Student: A cysteine sits beside a tyrosine in a loop at this site on a DUF4240 domain-containing protein from Actinomycetes. What suits that surface?

The target is: MTARETDWWSLLRELDDPEHVQFPKGYRHAEARARFERLVTRLETDFACRSTVDRSVQDASHHGDVVIPGDRTVSGERIYIRISNFGDLAVYSPENLGCYTDAEKSDVLHDEDRRRVESALTDLGYLNVPEDLLSEPYDGRSALASYLLPRYPPSWFIRFFDYL

The starting minibinder is: SAREISRKIRKIIMNAKEIGKKEAKEKLTEYINSEEVQELSEEERIEVGESVRKVVRMSAENLEILEELLGKVEQLLGVDKILNQ

Modelled complex:
Amino acid sequence: MTARETDWWSLLRELDDPEHVQFPKGYRHAEARARFERLVTRLETDFACRSTVDRSVQDASHHGDVVIPGDRTVSGERIYIRISNFGDLAVYSPENLGCYTDAEKSDVLHDEDRRRVESALTDLGYLNVPEDLLSEPYDGRSALASYLLPRYPPSWFIRFFDYL
Amino acid sequence: SAREISRKIRKIIMNAKEIGKKEAKEKLTEYINSEEVQELSEEERIEVGESVRKVVRMSAENLEILEELLGKVEQLLGVDKILNQ
Repeated sequence: MTARETDWWSLLRELDDPEHVQFPKGYRHAEARARFERLVTRLETDFACRSTVDRSVQDASHHGDVVIPGDRTVSGERIYIRISNFGDLAVYSPENLGCYTDAEKSDVLHDEDRRRVESALTDLGYLNVPEDLLSEPYDGRSALASYLLPRYPPSWFIRFFDYL
Repeated sequence: SAREISRKIRKIIMNAKEIGKKEAKEKLTEYINSEEVQELSEEERIEVGESVRKVVRMSAENLEILEELLGKVEQLLGVDKILNQ
């Protein structure tokens, strides 16, 4: 995204293909994997670490995960990064996804850790979407809208970043 | 504070896949029964329950676990009837 300010909801609704819940139409897995592997290499270089990587994701709207060990971060917190199958979207969080609000992440992660992750994502063409936006109940057009949890309605996070 | 307590509970729930359902339940029971949490007012308990309820990201592999742990947390906090209206 080259716009000065991202209109996230416009983007998320555009990416919300009513007919494709796991992969966007025309998804090119080999290209997505090649970019993901470049991200892993970039992060391992920048943090001088060996990461834990989930390359075996199936039945999901996300592509893979990278975990930077906490002993290699300035904050001392491990960092969890997840890449969507949709729209170059990425999220990251200290500890684990869902553990912190976006405001809390600023309190927990040292600026250097945050800059390293965000620059790697940006340089490789990923869009770092705010996790707080993804917590909103899913009100889109795909079959996910009819998926029911008794007390926990599906979210926009599940739409783009979760097992289905 | 209610914010800090919410965060600690959320961390246990979100790491349940890594530590296992049994250990997550034990940690939640121990923590919520601690003096820190038991001293919360009713309003603070409701605030914690609402914050924890908004845990929005679980894999399909964890849906059963998530629902069970959230139900347990609401029961231990005493807010299950209020939040399920």

Tutor: That loop carries Cys99 and Tyr100, flanked by the target's acidic Glu95 and Glu104. Each trial mutates the running best binder, initially this starting design. All structures and outcomes here are computed predictions rather than measurements.

Student: What does p.Arg7Tyr + p.Arg10Ile do?

Tutor: It ranks worse. Both helix 1 arginines form salt bridges with target Glu104, which neither replacement can do. The variant has no reliable pose.

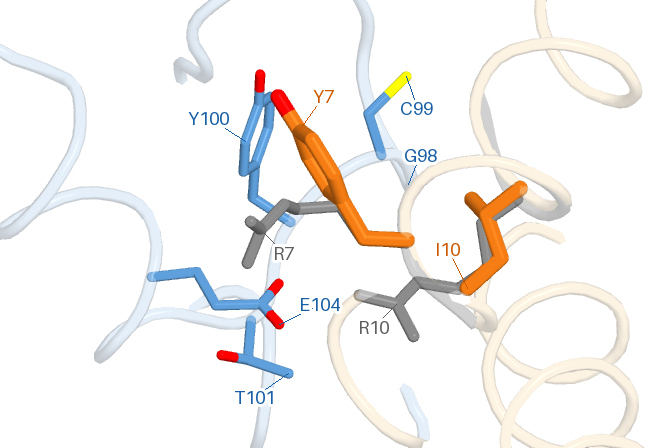
Mutations p.Arg7Tyr + p.Arg10Ile are overlaid on the earlier pose near target Tyr100 and Glu104, with old side chains gray, new ones orange and target residues blue. These views use one predicted model apiece and draw its polar contacts as dashes; some don't hold up in repeat predictions, and the text doesn't count them.

Student: And p.Met58Glu, in helix 4?

Tutor: The predicted effect is negative. Methionine grazes target Ile158 and Asp162. Glutamate might repel that aspartate, but its placement is uncertain.

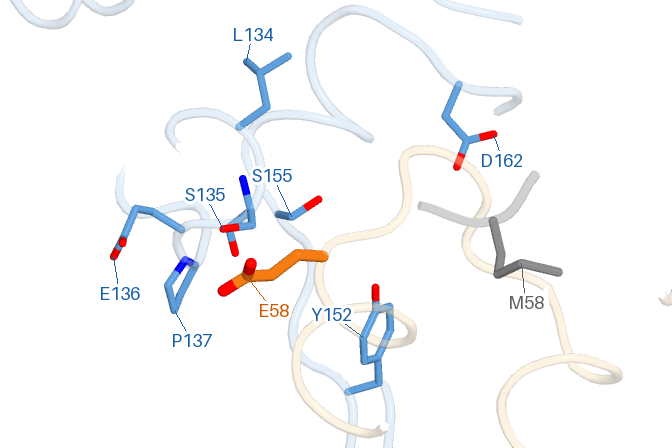
Mutation p.Met58Glu is overlaid on the earlier pose near target Ser135 and Asp162.

Student: What about p.Lys8Glu + p.Val56Pro?

Tutor: It ranks about the same and is dropped. Position 8 makes no steady contact either way, while position 56 trades packing against target Tyr152 for Gly98 and Phe157.

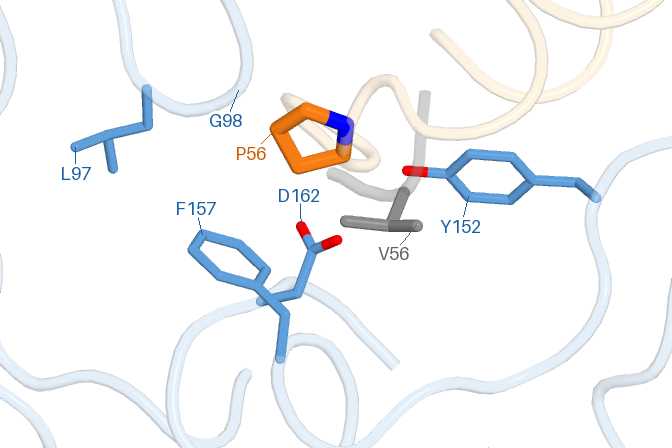
Mutation p.Val56Pro appears near target Gly98, Tyr152 and Phe157, with the old binder overlaid on the new pose.

Student: And p.Lys11Ser?

Tutor: Predicted binding is essentially unchanged, so lysine stays. Packing against target Cys99 gives way to a hydrogen bond with Glu95, perhaps an even trade.

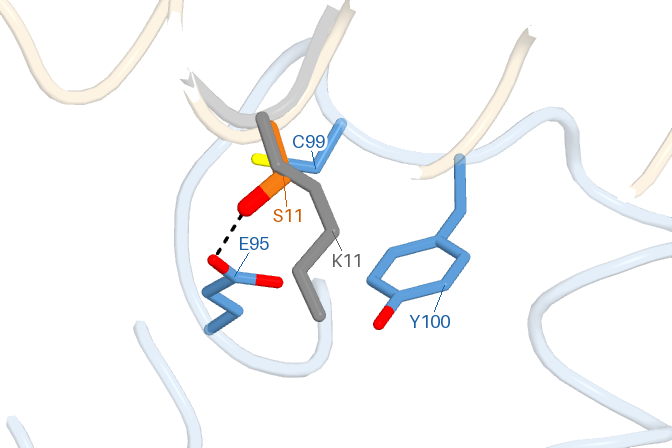
Mutation p.Lys11Ser is shown with target Glu95 and Cys99.

Student: How does p.Arg7Met + p.Lys54Arg fare?

Tutor: It ranks far better and becomes the running best. Binder Met7 gives up a salt bridge but still packs against target Tyr100 and Glu104. In helix 4, where lysine has no steady partner, Arg54 reaches target Thr101 and pairs with Asp132. This trial alone cannot divide the credit.

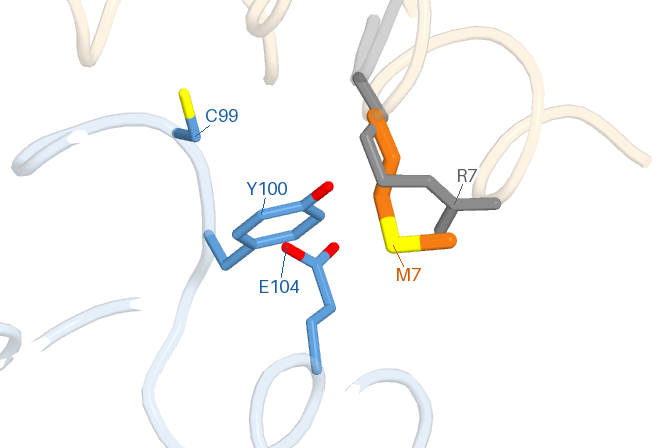
Mutation p.Arg7Met is shown with target Tyr100 and Glu104.

Student: What about p.Ala60Val + p.Leu63Phe?

Tutor: The predicted effect is neutral, and neither is kept. Loop residue Val60 adds target Tyr147, and position 63 moves from target Tyr152 to Leu149 and Pro150. Losing binder Arg54's salt bridge may offset the new packing.

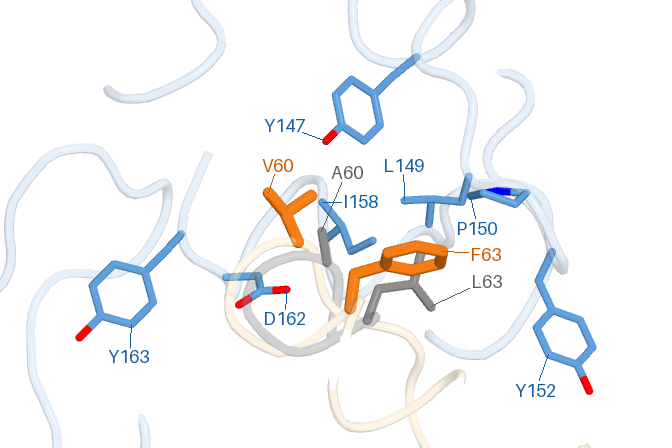
Mutations p.Ala60Val + p.Leu63Phe appear among target Tyr147, Leu149 and Pro150.

Student: And p.Met7Gln + p.Met58Leu?

Tutor: This is expected to be a weaker binder. Gln7 keeps its packing and adds a hydrogen bond to target Glu104. Binder Met58, now against target Gly98, Ser135 and Phe157, becomes a leucine touching Tyr152 instead. Branched leucine may fit less well, though either mutation could be responsible.

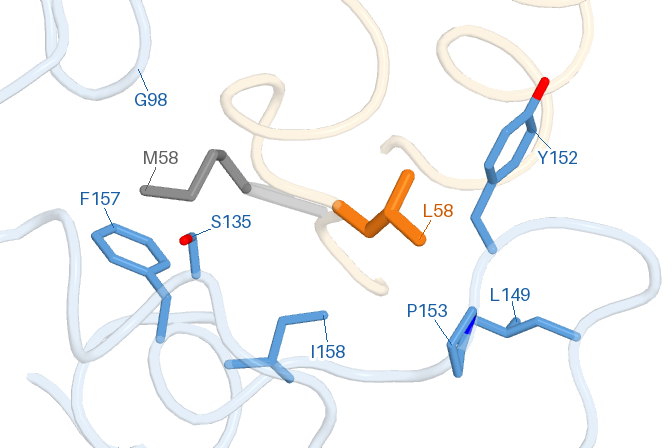
Mutation p.Met58Leu is shown with target Gly98, Ser135, Tyr152 and Phe157.

Student: What happens with p.Arg10Lys + p.Asn84Ser?

Tutor: It ranks far worse. Binder Arg10 pairs with target Glu104 and hydrogen-bonds to the Cys99 backbone, whereas binder Asn84 has no steady contact. Lysine keeps the charge but may be unable to serve both partners. No dependable pose confirms that.

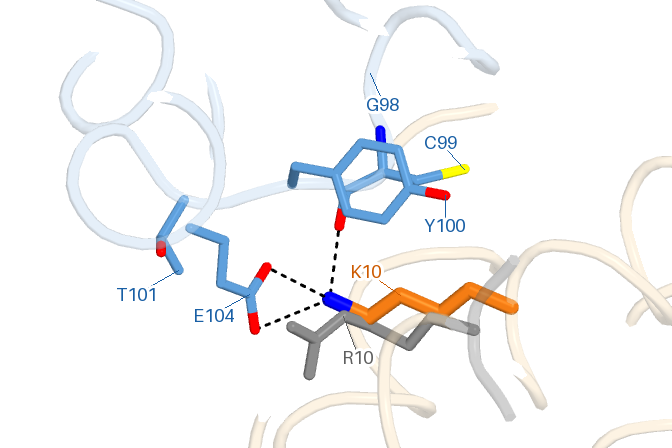
Mutation p.Arg10Lys is shown with target Cys99 and Glu104.

Student: And p.Arg10Tyr?

Tutor: It is predicted to diminish binding sharply. The variant cannot be placed reliably, but this single mutation shows that binder Arg10 matters, probably because its guanidinium group engages both target Cys99 and Glu104.

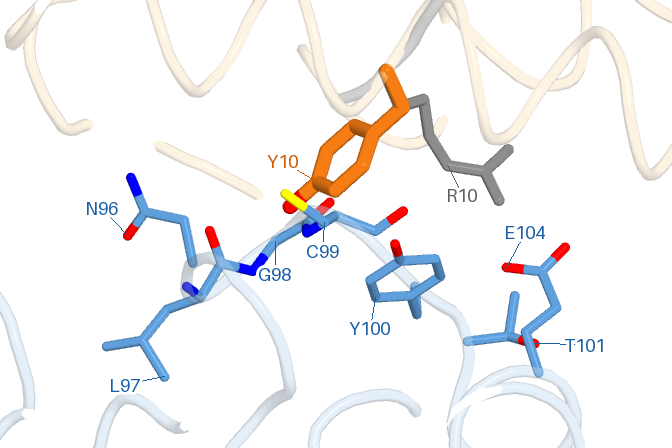
Mutation p.Arg10Tyr is overlaid on the earlier pose near target Cys99 and Glu104.

Student: How about p.Lys11Arg + p.Arg53Ser?

Tutor: The pair is predicted to boost binding, and both carry forward. Binder Lys11 only rests against target Glu95, while Arg11 forms salt bridges with Glu77 and Glu95, packs against Cys99 and Tyr100, and hydrogen-bonds to Tyr100. Position 53 has no steady contact before or after. Arginine's broad, charged tip plausibly suits the two acids, but its contribution is not isolated.

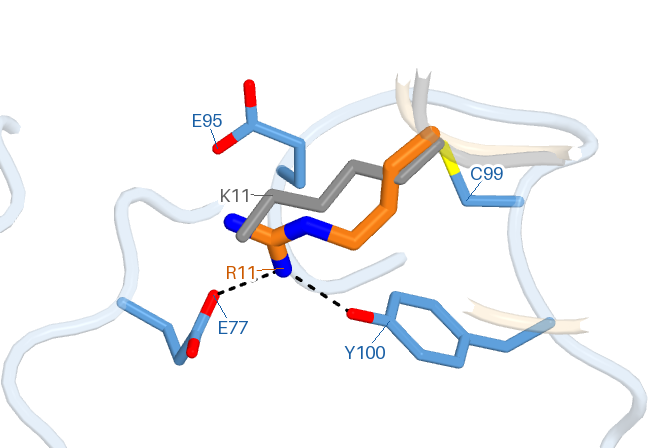
Mutation p.Lys11Arg is shown with target Glu77, Glu95 and Tyr100.

Student: And p.Ile82Val?

Tutor: It ranks about level, so isoleucine stays. Neither side chain consistently reaches the target from helix 6.

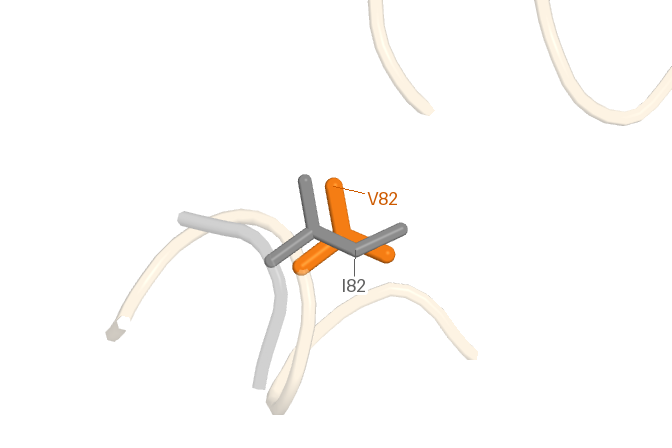
Mutation p.Ile82Val has no target residue close enough to draw.

Student: What does p.Arg54Lys do?

Tutor: This reversion is predicted to bind worse. The contacts with target Thr101 and Asp132 disappear although the charge remains, suggesting that arginine's reach and shape matter.

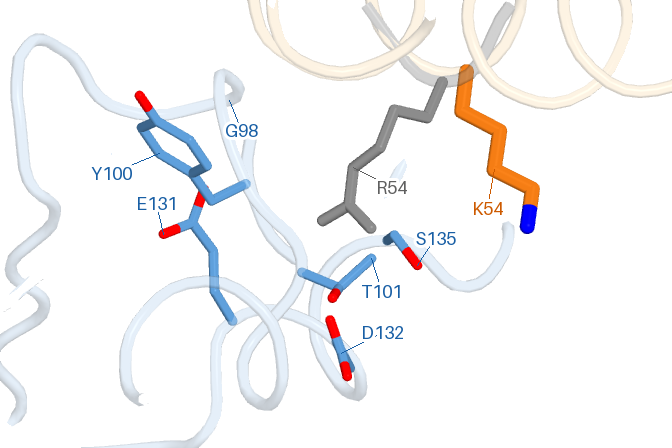
Mutation p.Arg54Lys is shown with target Thr101 and Asp132.

Student: And p.Glu18Ala + p.Glu61Asp?

Tutor: It ranks worse. Alanine removes helix 1's salt bridge to target Arg78. Loop residue 61 still lies against target Tyr163 and near the like-charged Asp162. The lost bridge is a plausible but unproven cause.

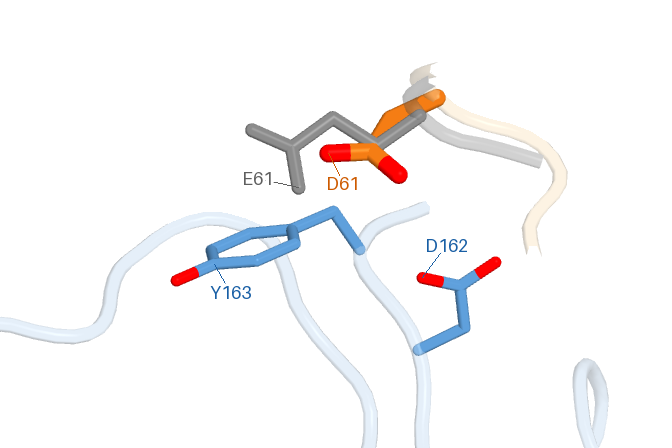
Mutation p.Glu61Asp is shown with target Asp162 and Tyr163.

Student: What about p.Arg3Glu + p.Arg11Lys?

Tutor: The predicted effect is negative. Binder Arg3 pairs with target Glu104 and Asp107, whereas glutamate puts like charge beside Glu104. Binder Lys11 keeps the bridge to target Glu77 but loses the Glu95 bridge and the Cys99 and Tyr100 contacts. Both mutations may contribute.

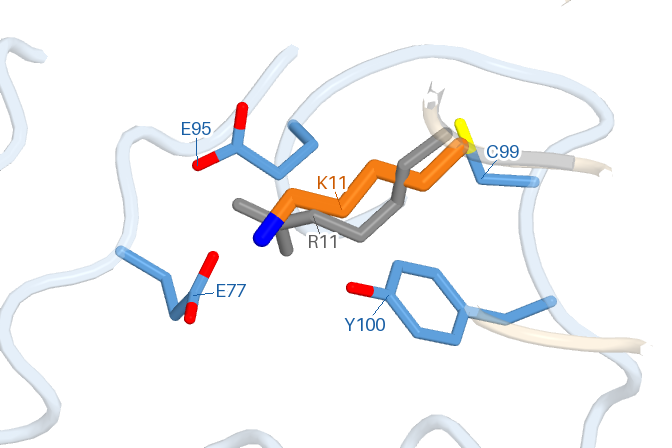
Mutation p.Arg11Lys is shown with target Glu77, Glu95 and Tyr100.

Student: And p.Arg10His + p.Arg57Tyr?

Tutor: A much weaker binder is expected. Shorter, mostly neutral histidine probably cannot hold target Cys99 and Glu104, and binder Arg57's hydrogen bond to the target's Ser135 backbone is also at risk. Without a trustworthy pose, the new contacts are unknown.

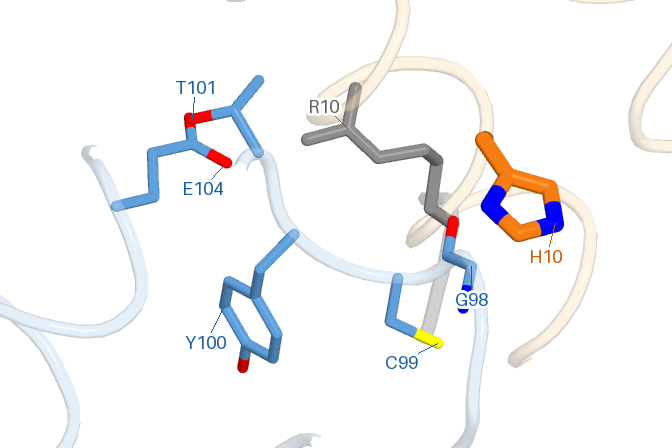
Mutation p.Arg10His is shown with target Cys99 and Glu104.

Student: How does p.Leu66Lys fare?

Tutor: It ranks better and joins the running best. Neither residue steadily touches the target from helix 5. Elsewhere, binder Arg54 gains a hydrogen bond to the target's Tyr100 backbone while binder Arg11 loses some packing, so the contacts offer no clear explanation.

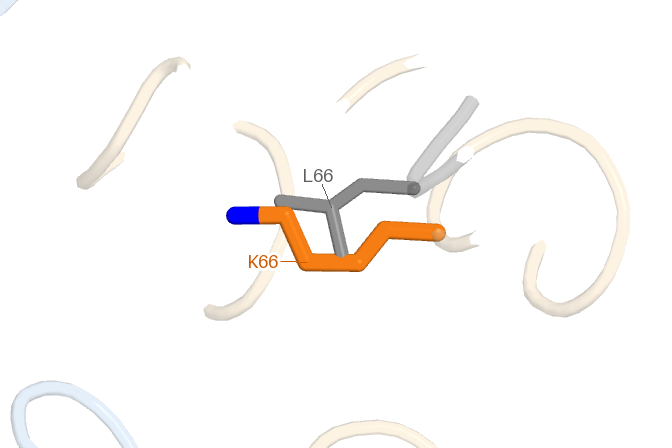
Mutation p.Leu66Lys has no target residue close enough to draw.

Student: And p.Arg54Asn + p.Glu61Val?

Tutor: It is predicted to bind far worse. Short, neutral Asn54 loses target Tyr100, Thr101 and Asp132. Val61 still touches target Tyr163 and avoids the like charge of Asp162, but forfeits a salt bridge with Arg82. Either loss could contribute.

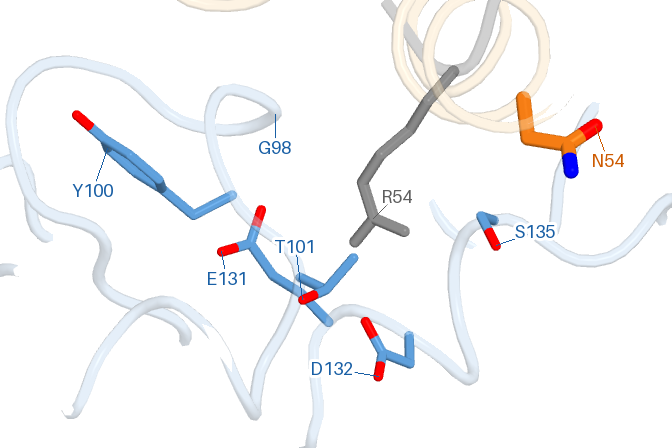
Mutation p.Arg54Asn is shown with target Tyr100, Thr101 and Asp132.

Student: Which design is best overall?

Tutor: The one carrying p.Arg7Met + p.Lys11Arg + p.Arg53Ser + p.Lys54Arg + p.Leu66Lys. It ranks far better than the start, and its interface is predicted with confidence.

Its sequence is: SAREISMKIRRIIMNAKEIGKKEAKEKLTEYINSEEVQELSEEERIEVGESVSRVVRMSAENLEIKEELLGKVEQLLGVDKILNQ

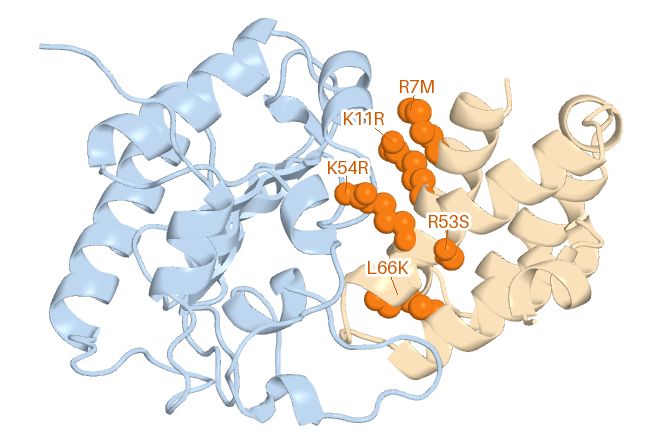
The final complex shows the target in pale blue and the binder in pale orange, with mutated side chains as orange spheres.

Student: What does this target want from a binder?

Tutor: The predictions favor arginines that pair with target acids while hydrogen-bonding to the cysteine's loop. Single mutations support binder Arg10, facing target Cys99 and Glu104, and binder Arg54, facing target Tyr100, Thr101 and Asp132.

Paired mutations suggest, less firmly, arginine at 11 for target Glu77 and Glu95, arginine at 3 for target Asp107, and glutamates at 18 and 61 for target Arg78 and Arg82. Flexible, nonpolar methionines appear to suit position 7, against target Tyr100, and position 58, against target Gly98 and Phe157. Lysine is favored over leucine at 66, for unclear reasons.

The predictions argue against replacing binder Arg10, placing an acid at 58 or probably 3, and assuming that lysine can stand in for arginine at this interface.